# Nanobody substitutions against a Spirosoma DUF2283 protein

The target is a DUF2283 domain-containing protein from Spirosoma, possibly just one domain of it. Its site combines helices, strands and loops, with both hydrophobic and acidic side chains. Every structure and binding effect here came from a prediction model, so these are informed guesses rather than measurements.

Target sequence: MIKIHYDDKYEYYLSYFEGIPVKILRDRKTGEILFDAGSVAECLGYESTQAMMSDDQVLDTINQHTQETGTTPLRRI

Starting nanobody: QVQLVETGGGLVQAGGSLRLSCATSGFTSGGYITGWYRQAPGKERELVASIIFVIGTRYADSVKGRFTISRDNAKNTISLEMNSLKPDDTAVYYCNIKIGPAGRYNNWGQGTQVTVSS

The two are predicted to dock like this:
Amino acid sequence: MIKIHYDDKYEYYLSYFEGIPVKILRDRKTGEILFDAGSVAECLGYESTQAMMSDDQVLDTINQHTQETGTTPLRRI
Amino acid sequence: QVQLVETGGGLVQAGGSLRLSCATSGFTSGGYITGWYRQAPGKERELVASIIFVIGTRYADSVKGRFTISRDNAKNTISLEMNSLKPDDTAVYYCNIKIGPAGRYNNWGQGTQVTVSS
């Protein structure tokens, strides 16, 4: 995992999953980890972030995760 | 040639526990969307638990707090830990892995019977 930059709120990292680059955000205050939605869409083979966010299985998983934890697993950069 | 082999089913008394395992093979990449489904006689196959890589896990309401799905990529295994089993959990349990763009190609195991006696 390679640190690529930071701002006041996040540190930004790059990692690879089966050769596909995935941007990862770490909240500087809480340490929480979020994944760039566009990177994840590419990993899962969706045509776009919008296509991924329109798939019911993805939405249902995000919603249940958010309900259980109070945080979202994805962020749009 | 995707192969999914379920093990760990059997007969258990209500309140008991079982651990199902699914050995996965025959694909070179992908497999980011995985899960366990079940089908009781006369009912439709229903989702029990799923993992979408990076995004998270999802459980059917009827099993939340009792069942835990996990995946071990080093062992090519998808597991379902089942605790506090009830007679209503009696079903054939199927492992599933979705391959290809947007997970459009479903792959199923042969199933393993779980029977919970009262």

Numbering is sequential along each chain, not an antibody scheme. Substitutions always refer to the nanobody, and each mutant was built on, and compared with, the best design so far.

## CDR2 and neighbouring CDR1

F53P, in CDR2, was predicted to be strongly deleterious. The phenylalanine had rested against target F17, whereas proline met target L44. Despite new contacts elsewhere, the binder's Y32 lost its hydrogen bond to target E18 and its packing against C43 and L44, suggesting that the disturbance spread into CDR1.

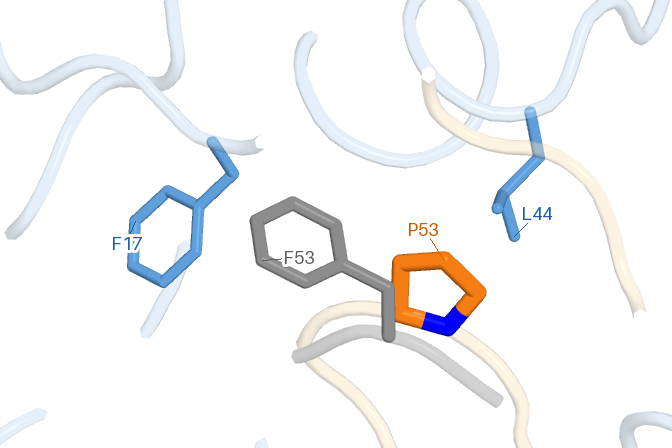
F53P near target F17 and L44, with the old side chain gray, the new one orange and target residues blue. Throughout, dashed lines are the polar contacts of just the one model drawn; only those that persist from model to model count as bonds in the text.

G56P, also in CDR2, made binding far less likely, by the model. Glycine had only grazed target T61, and the mutant could not be placed reliably. The loop may need a backbone shape that proline forbids.

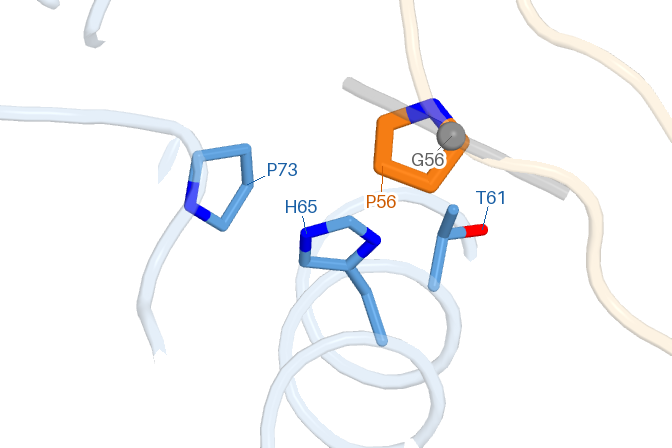
G56P laid onto the earlier pose, near target T61, H65 and P73.

With Y32K/V54S, predicted affinity decreased sharply. Lysine formed a salt bridge with target E18 but gave up the tyrosine's contacts with C43 and L44. Serine still reached target F35 and V40, although a hydroxyl probably suits those nonpolar neighbours poorly. Either substitution could have been responsible.

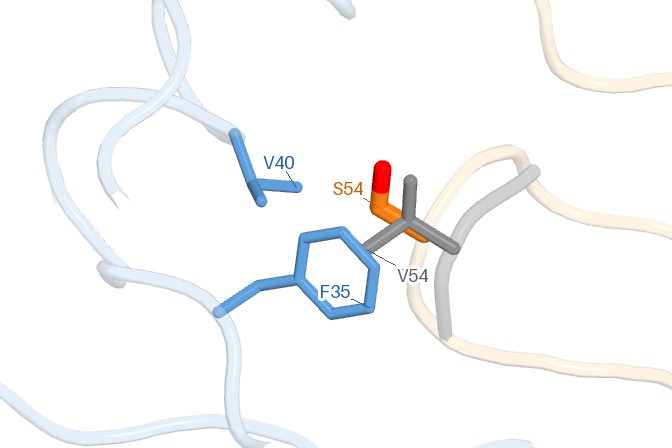
V54S beside target F35 and V40.

Y32N/I52T also brought a large drop in predicted affinity. Asparagine lost the hydrogen bond to target E18 and hardly reached L44. In CDR2, I52 had lain against target L44, Q57, V58 and T61, while threonine merely brushed L44 and T61. Both smaller, polar replacements apparently left hydrophobic surface uncovered.

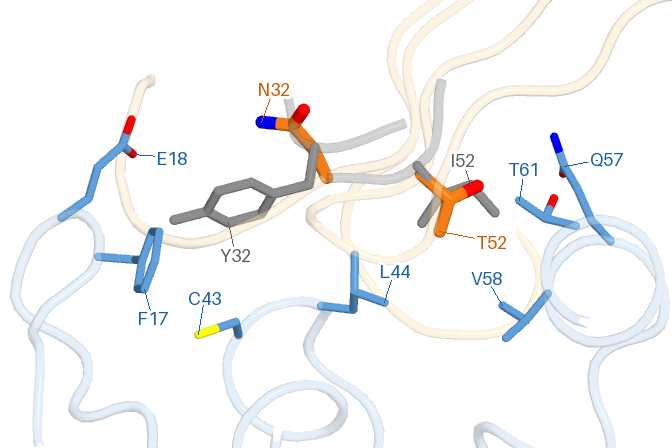
Y32N/I52T among target E18, C43, L44, Q57, V58 and T61.

## CDR3 and its flanking loops

P101Y/A102G, in CDR3, was less likely to bind, by the model. Tyrosine stayed as marginal near target G45 as proline had been. Glycine lost the alanine's packing against target Y46 and its backbone hydrogen bond to L44, perhaps because the pair loosened the loop.

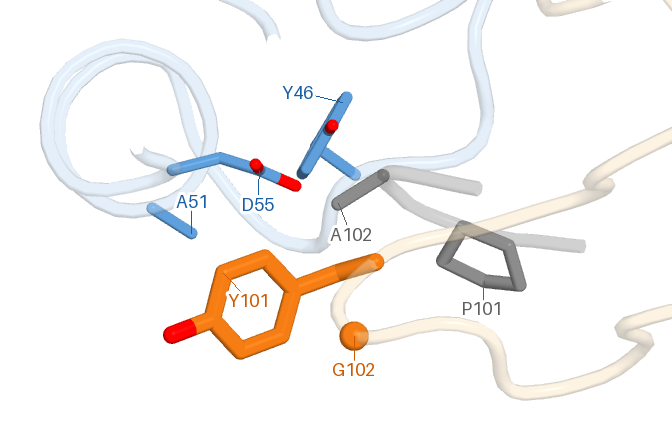
P101Y/A102G near target Y46, A51 and D55, with the old binder laid onto the new pose.

The model rated R58G/G103L as strongly deleterious and found no dependable binding mode. R58, in CDR2, had formed a salt bridge with target D60 and lain along T61 and Q64, which glycine cannot reproduce. G103 had only skimmed target L44, though leucine there may have strained CDR3.

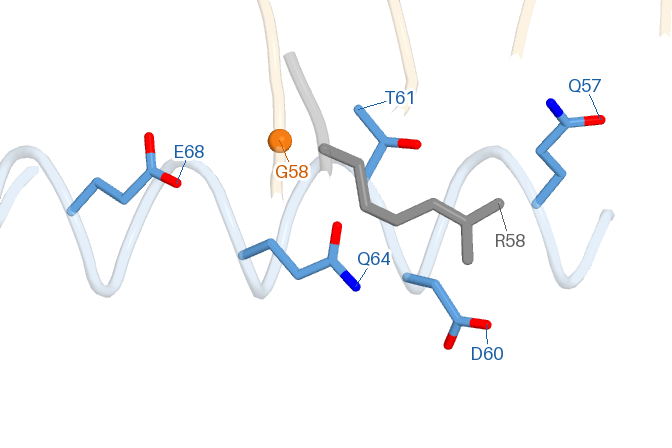
R58G near target Q57, D60, T61 and Q64.

For Y32H/K98L, predicted affinity fell steeply, and the docking was again uncertain. Histidine may have been too short to span target E18, C43 and L44 as tyrosine did. K98, in CDR3, had made only faint contact with target Q57, and the two effects could not be separated.

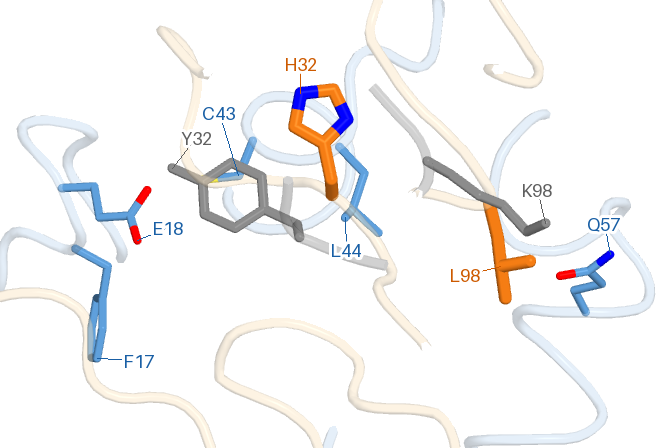
Y32H/K98L near target E18, C43, L44 and Q57.

## The CDR2 tip and edge

V54L/I55L was predicted to be beneficial and became the best design so far. L54 kept the valine's contacts with target F35 and V40 and extended to F17 and V22, plausibly filling this hydrophobic patch more completely. L55 retained target V40 and L74 while exchanging T61 and I62 for V58.

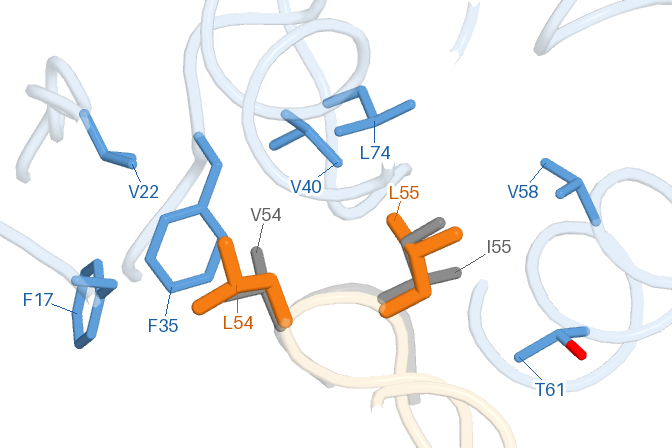
V54L/I55L among target F17, V22, F35, V40, V58 and L74.

Y59R increased predicted affinity and was carried forward with both leucines. This CDR2 position kept its backbone hydrogen bond to target Q64, and arginine added a salt bridge with E68. The long, positive side chain seems to have reached an acidic partner that tyrosine had left unused.

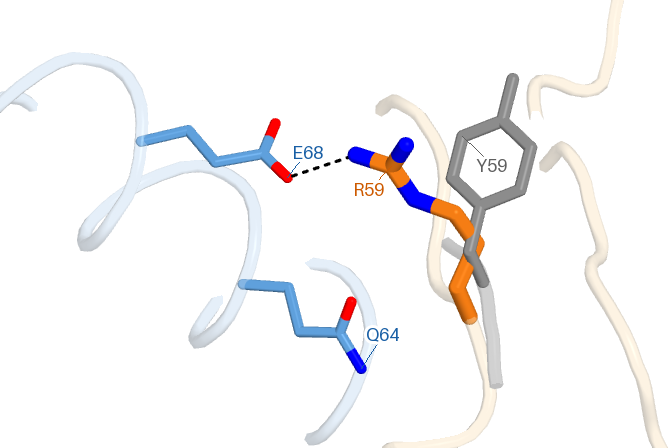
Y59R beside target Q64 and E68.

The reversion L54V made binding less likely, by the model. Valine held target F35 and V40 but no longer reached F17 or V22, and the binder's L55 slipped off target V40. This single substitution showed that the longer side chain at 54 mattered to the prediction in its own right.

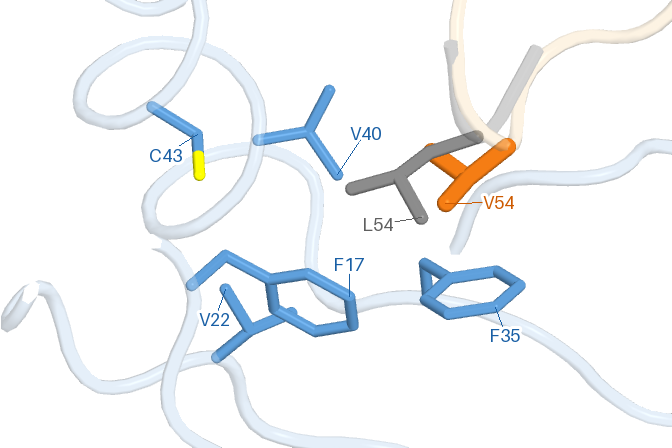
L54V near target F17, V22, F35 and V40.

I52N/A102Y was predicted to be highly deleterious, with no trustworthy placement on the target. Asparagine put a polar group where isoleucine had covered target Q57, V58 and T61. Tyrosine may also have been too bulky where alanine sat close to target L44 and Y46.

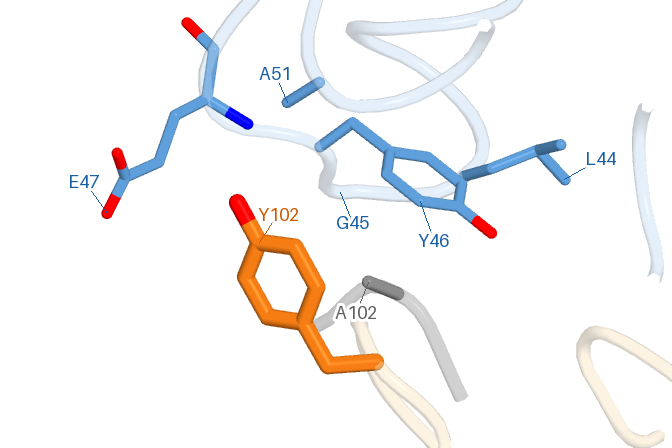
A102Y laid onto the earlier pose, near target L44, G45 and Y46.

L55I/K98Y lowered predicted affinity greatly. Isoleucine regained target T61 and I62 in place of V58, while tyrosine made only glancing contact with target Y46, D55 and Q57. The binder also lost the bond from G30 to target E18 and the contact between F53 and target C43. These shifts do not clearly explain so large a drop, or establish leucine's advantage at 55.

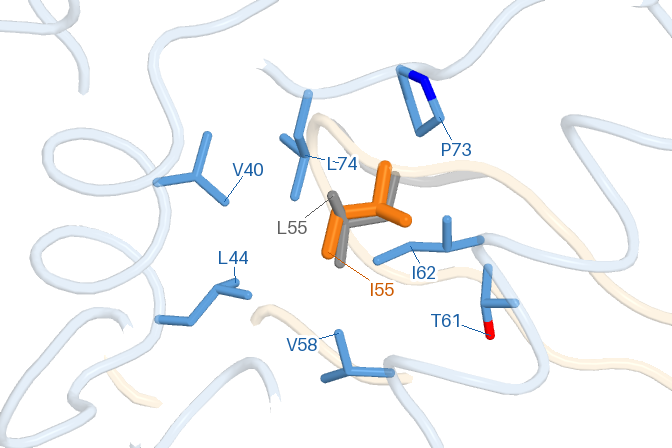
L55I among target V40, V58, T61, I62 and L74.

## Around target E18 and the hydrophobic patch

G30R, in CDR1, was predicted to be neutral and was not kept. Arginine made the same backbone hydrogen bond to target E18 as glycine, with no added salt bridge. A nearby opposite charge was apparently not enough without suitable geometry.

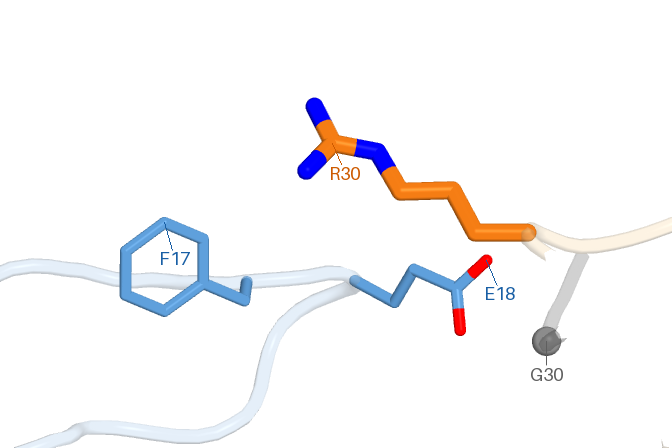
G30R near target F17 and E18.

Y32R/P101I was much less likely to bind, by the model. Arginine formed a salt bridge with target E18 and still touched L44, but lost C43, and the binder's G30 lost its bond to E18. Proline had by now settled against target G45, whereas isoleucine only brushed L44. The new charge pair did not compensate for the combined changes.

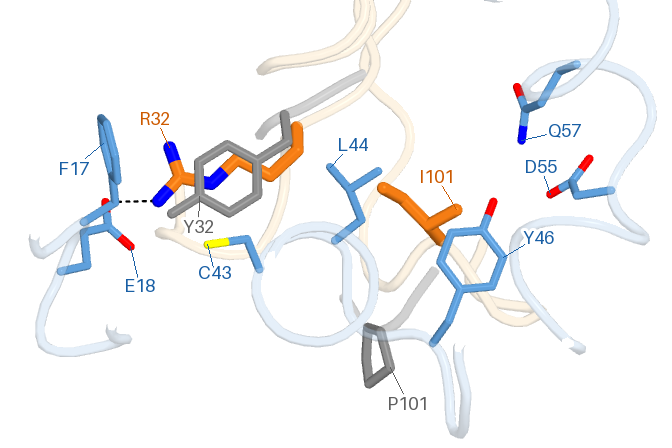
Y32R/P101I near target E18, C43, L44 and Y46.

With G56K/G100P, predicted affinity decreased markedly and the model could not settle on a complex. The glycines had scarcely contacted target T61 and L44, respectively, so lost contacts explain little. One or both may have permitted a necessary turn in CDR2 or CDR3.

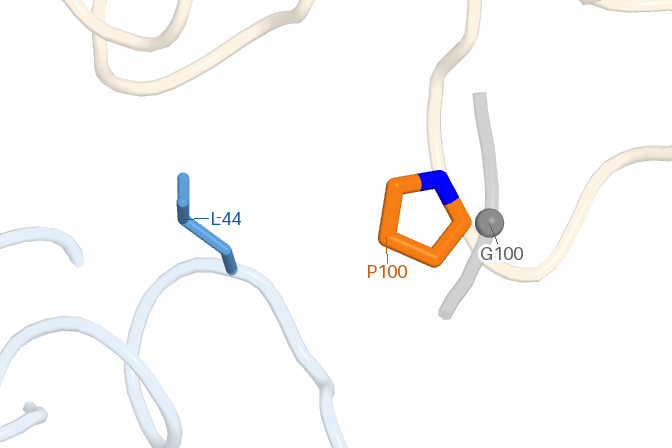
G100P laid onto the earlier pose, near target L44.

F53Y/K98R was predicted to be strongly deleterious. R98 gained a salt bridge with target D55 and a hydrogen bond to Q57. Y53 kept target F17 but traded C43 for E18, and the binder's Y32 lost its contacts with target E18, C43 and L44. This echoed F53P, hinting that position 53 supports Y32, although K98R may have contributed.

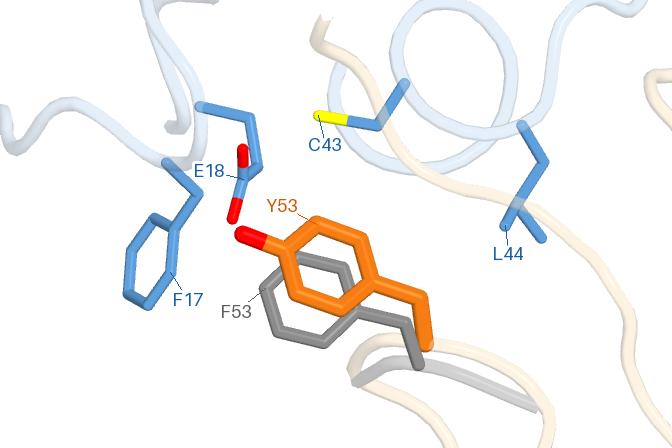
F53Y near target F17, E18, C43 and L44.

L54M left predicted affinity about unchanged, so leucine stayed. Methionine covered target F17, V22, F35 and V40 and picked up C43, which the binder's F53 gave up. Either long hydrophobic side chain seemed able to fill the patch.

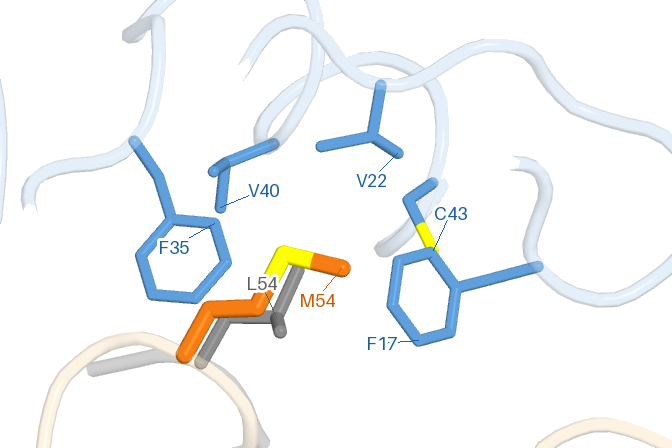
L54M among target F17, V22, F35, V40 and C43.

## What this target wants from a binder

The best design overall was V54L/I55L/Y59R. It had a confidently modelled interface and was predicted to be far more likely to bind than the starting nanobody.

Final nanobody: QVQLVETGGGLVQAGGSLRLSCATSGFTSGGYITGWYRQAPGKERELVASIIFLLGTRRADSVKGRFTISRDNAKNTISLEMNSLKPDDTAVYYCNIKIGPAGRYNNWGQGTQVTVSS

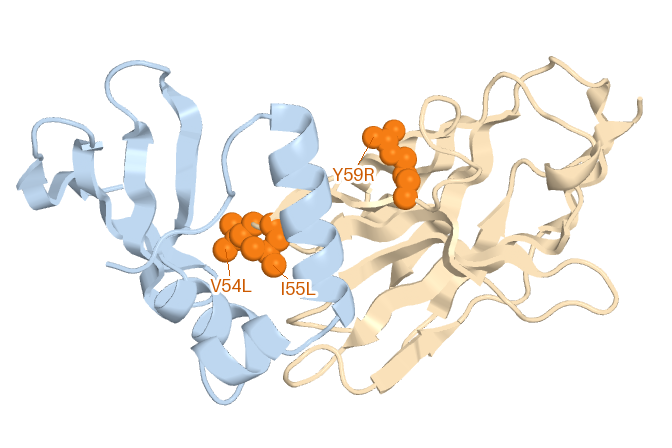
The final complex, with the target pale blue, the binder pale orange and the side chains changed from the start as orange spheres.

The predictions favor a hydrophobic CDR2 tip. Position 54 did best with leucine or methionine, long enough to reach target F17 and V22 as well as F35 and V40. Around it, the best design used I52 against target V58 and T61, F53 against F17 and C43, and L55 against V40, V58 and L74.

At the edge, the predictions favor arginine at 59 to pair with target E68, alongside R58 paired with D60. They also support keeping Y32, which combined a hydrogen bond to target E18 with packing against C43 and L44, and a small A102 beside target L44 and Y46. The evidence for 32, 52, 55, 58 and 102 is less direct, since those positions were changed only in pairs.

The model argues against proline at 53 or 56 and, more tentatively, against polar residues at 52 or 54 and replacing the CDR3 glycines. Added charge was predicted to help where it made a salt bridge and preserved existing contacts, but not in mutants that sacrificed the packing of Y32.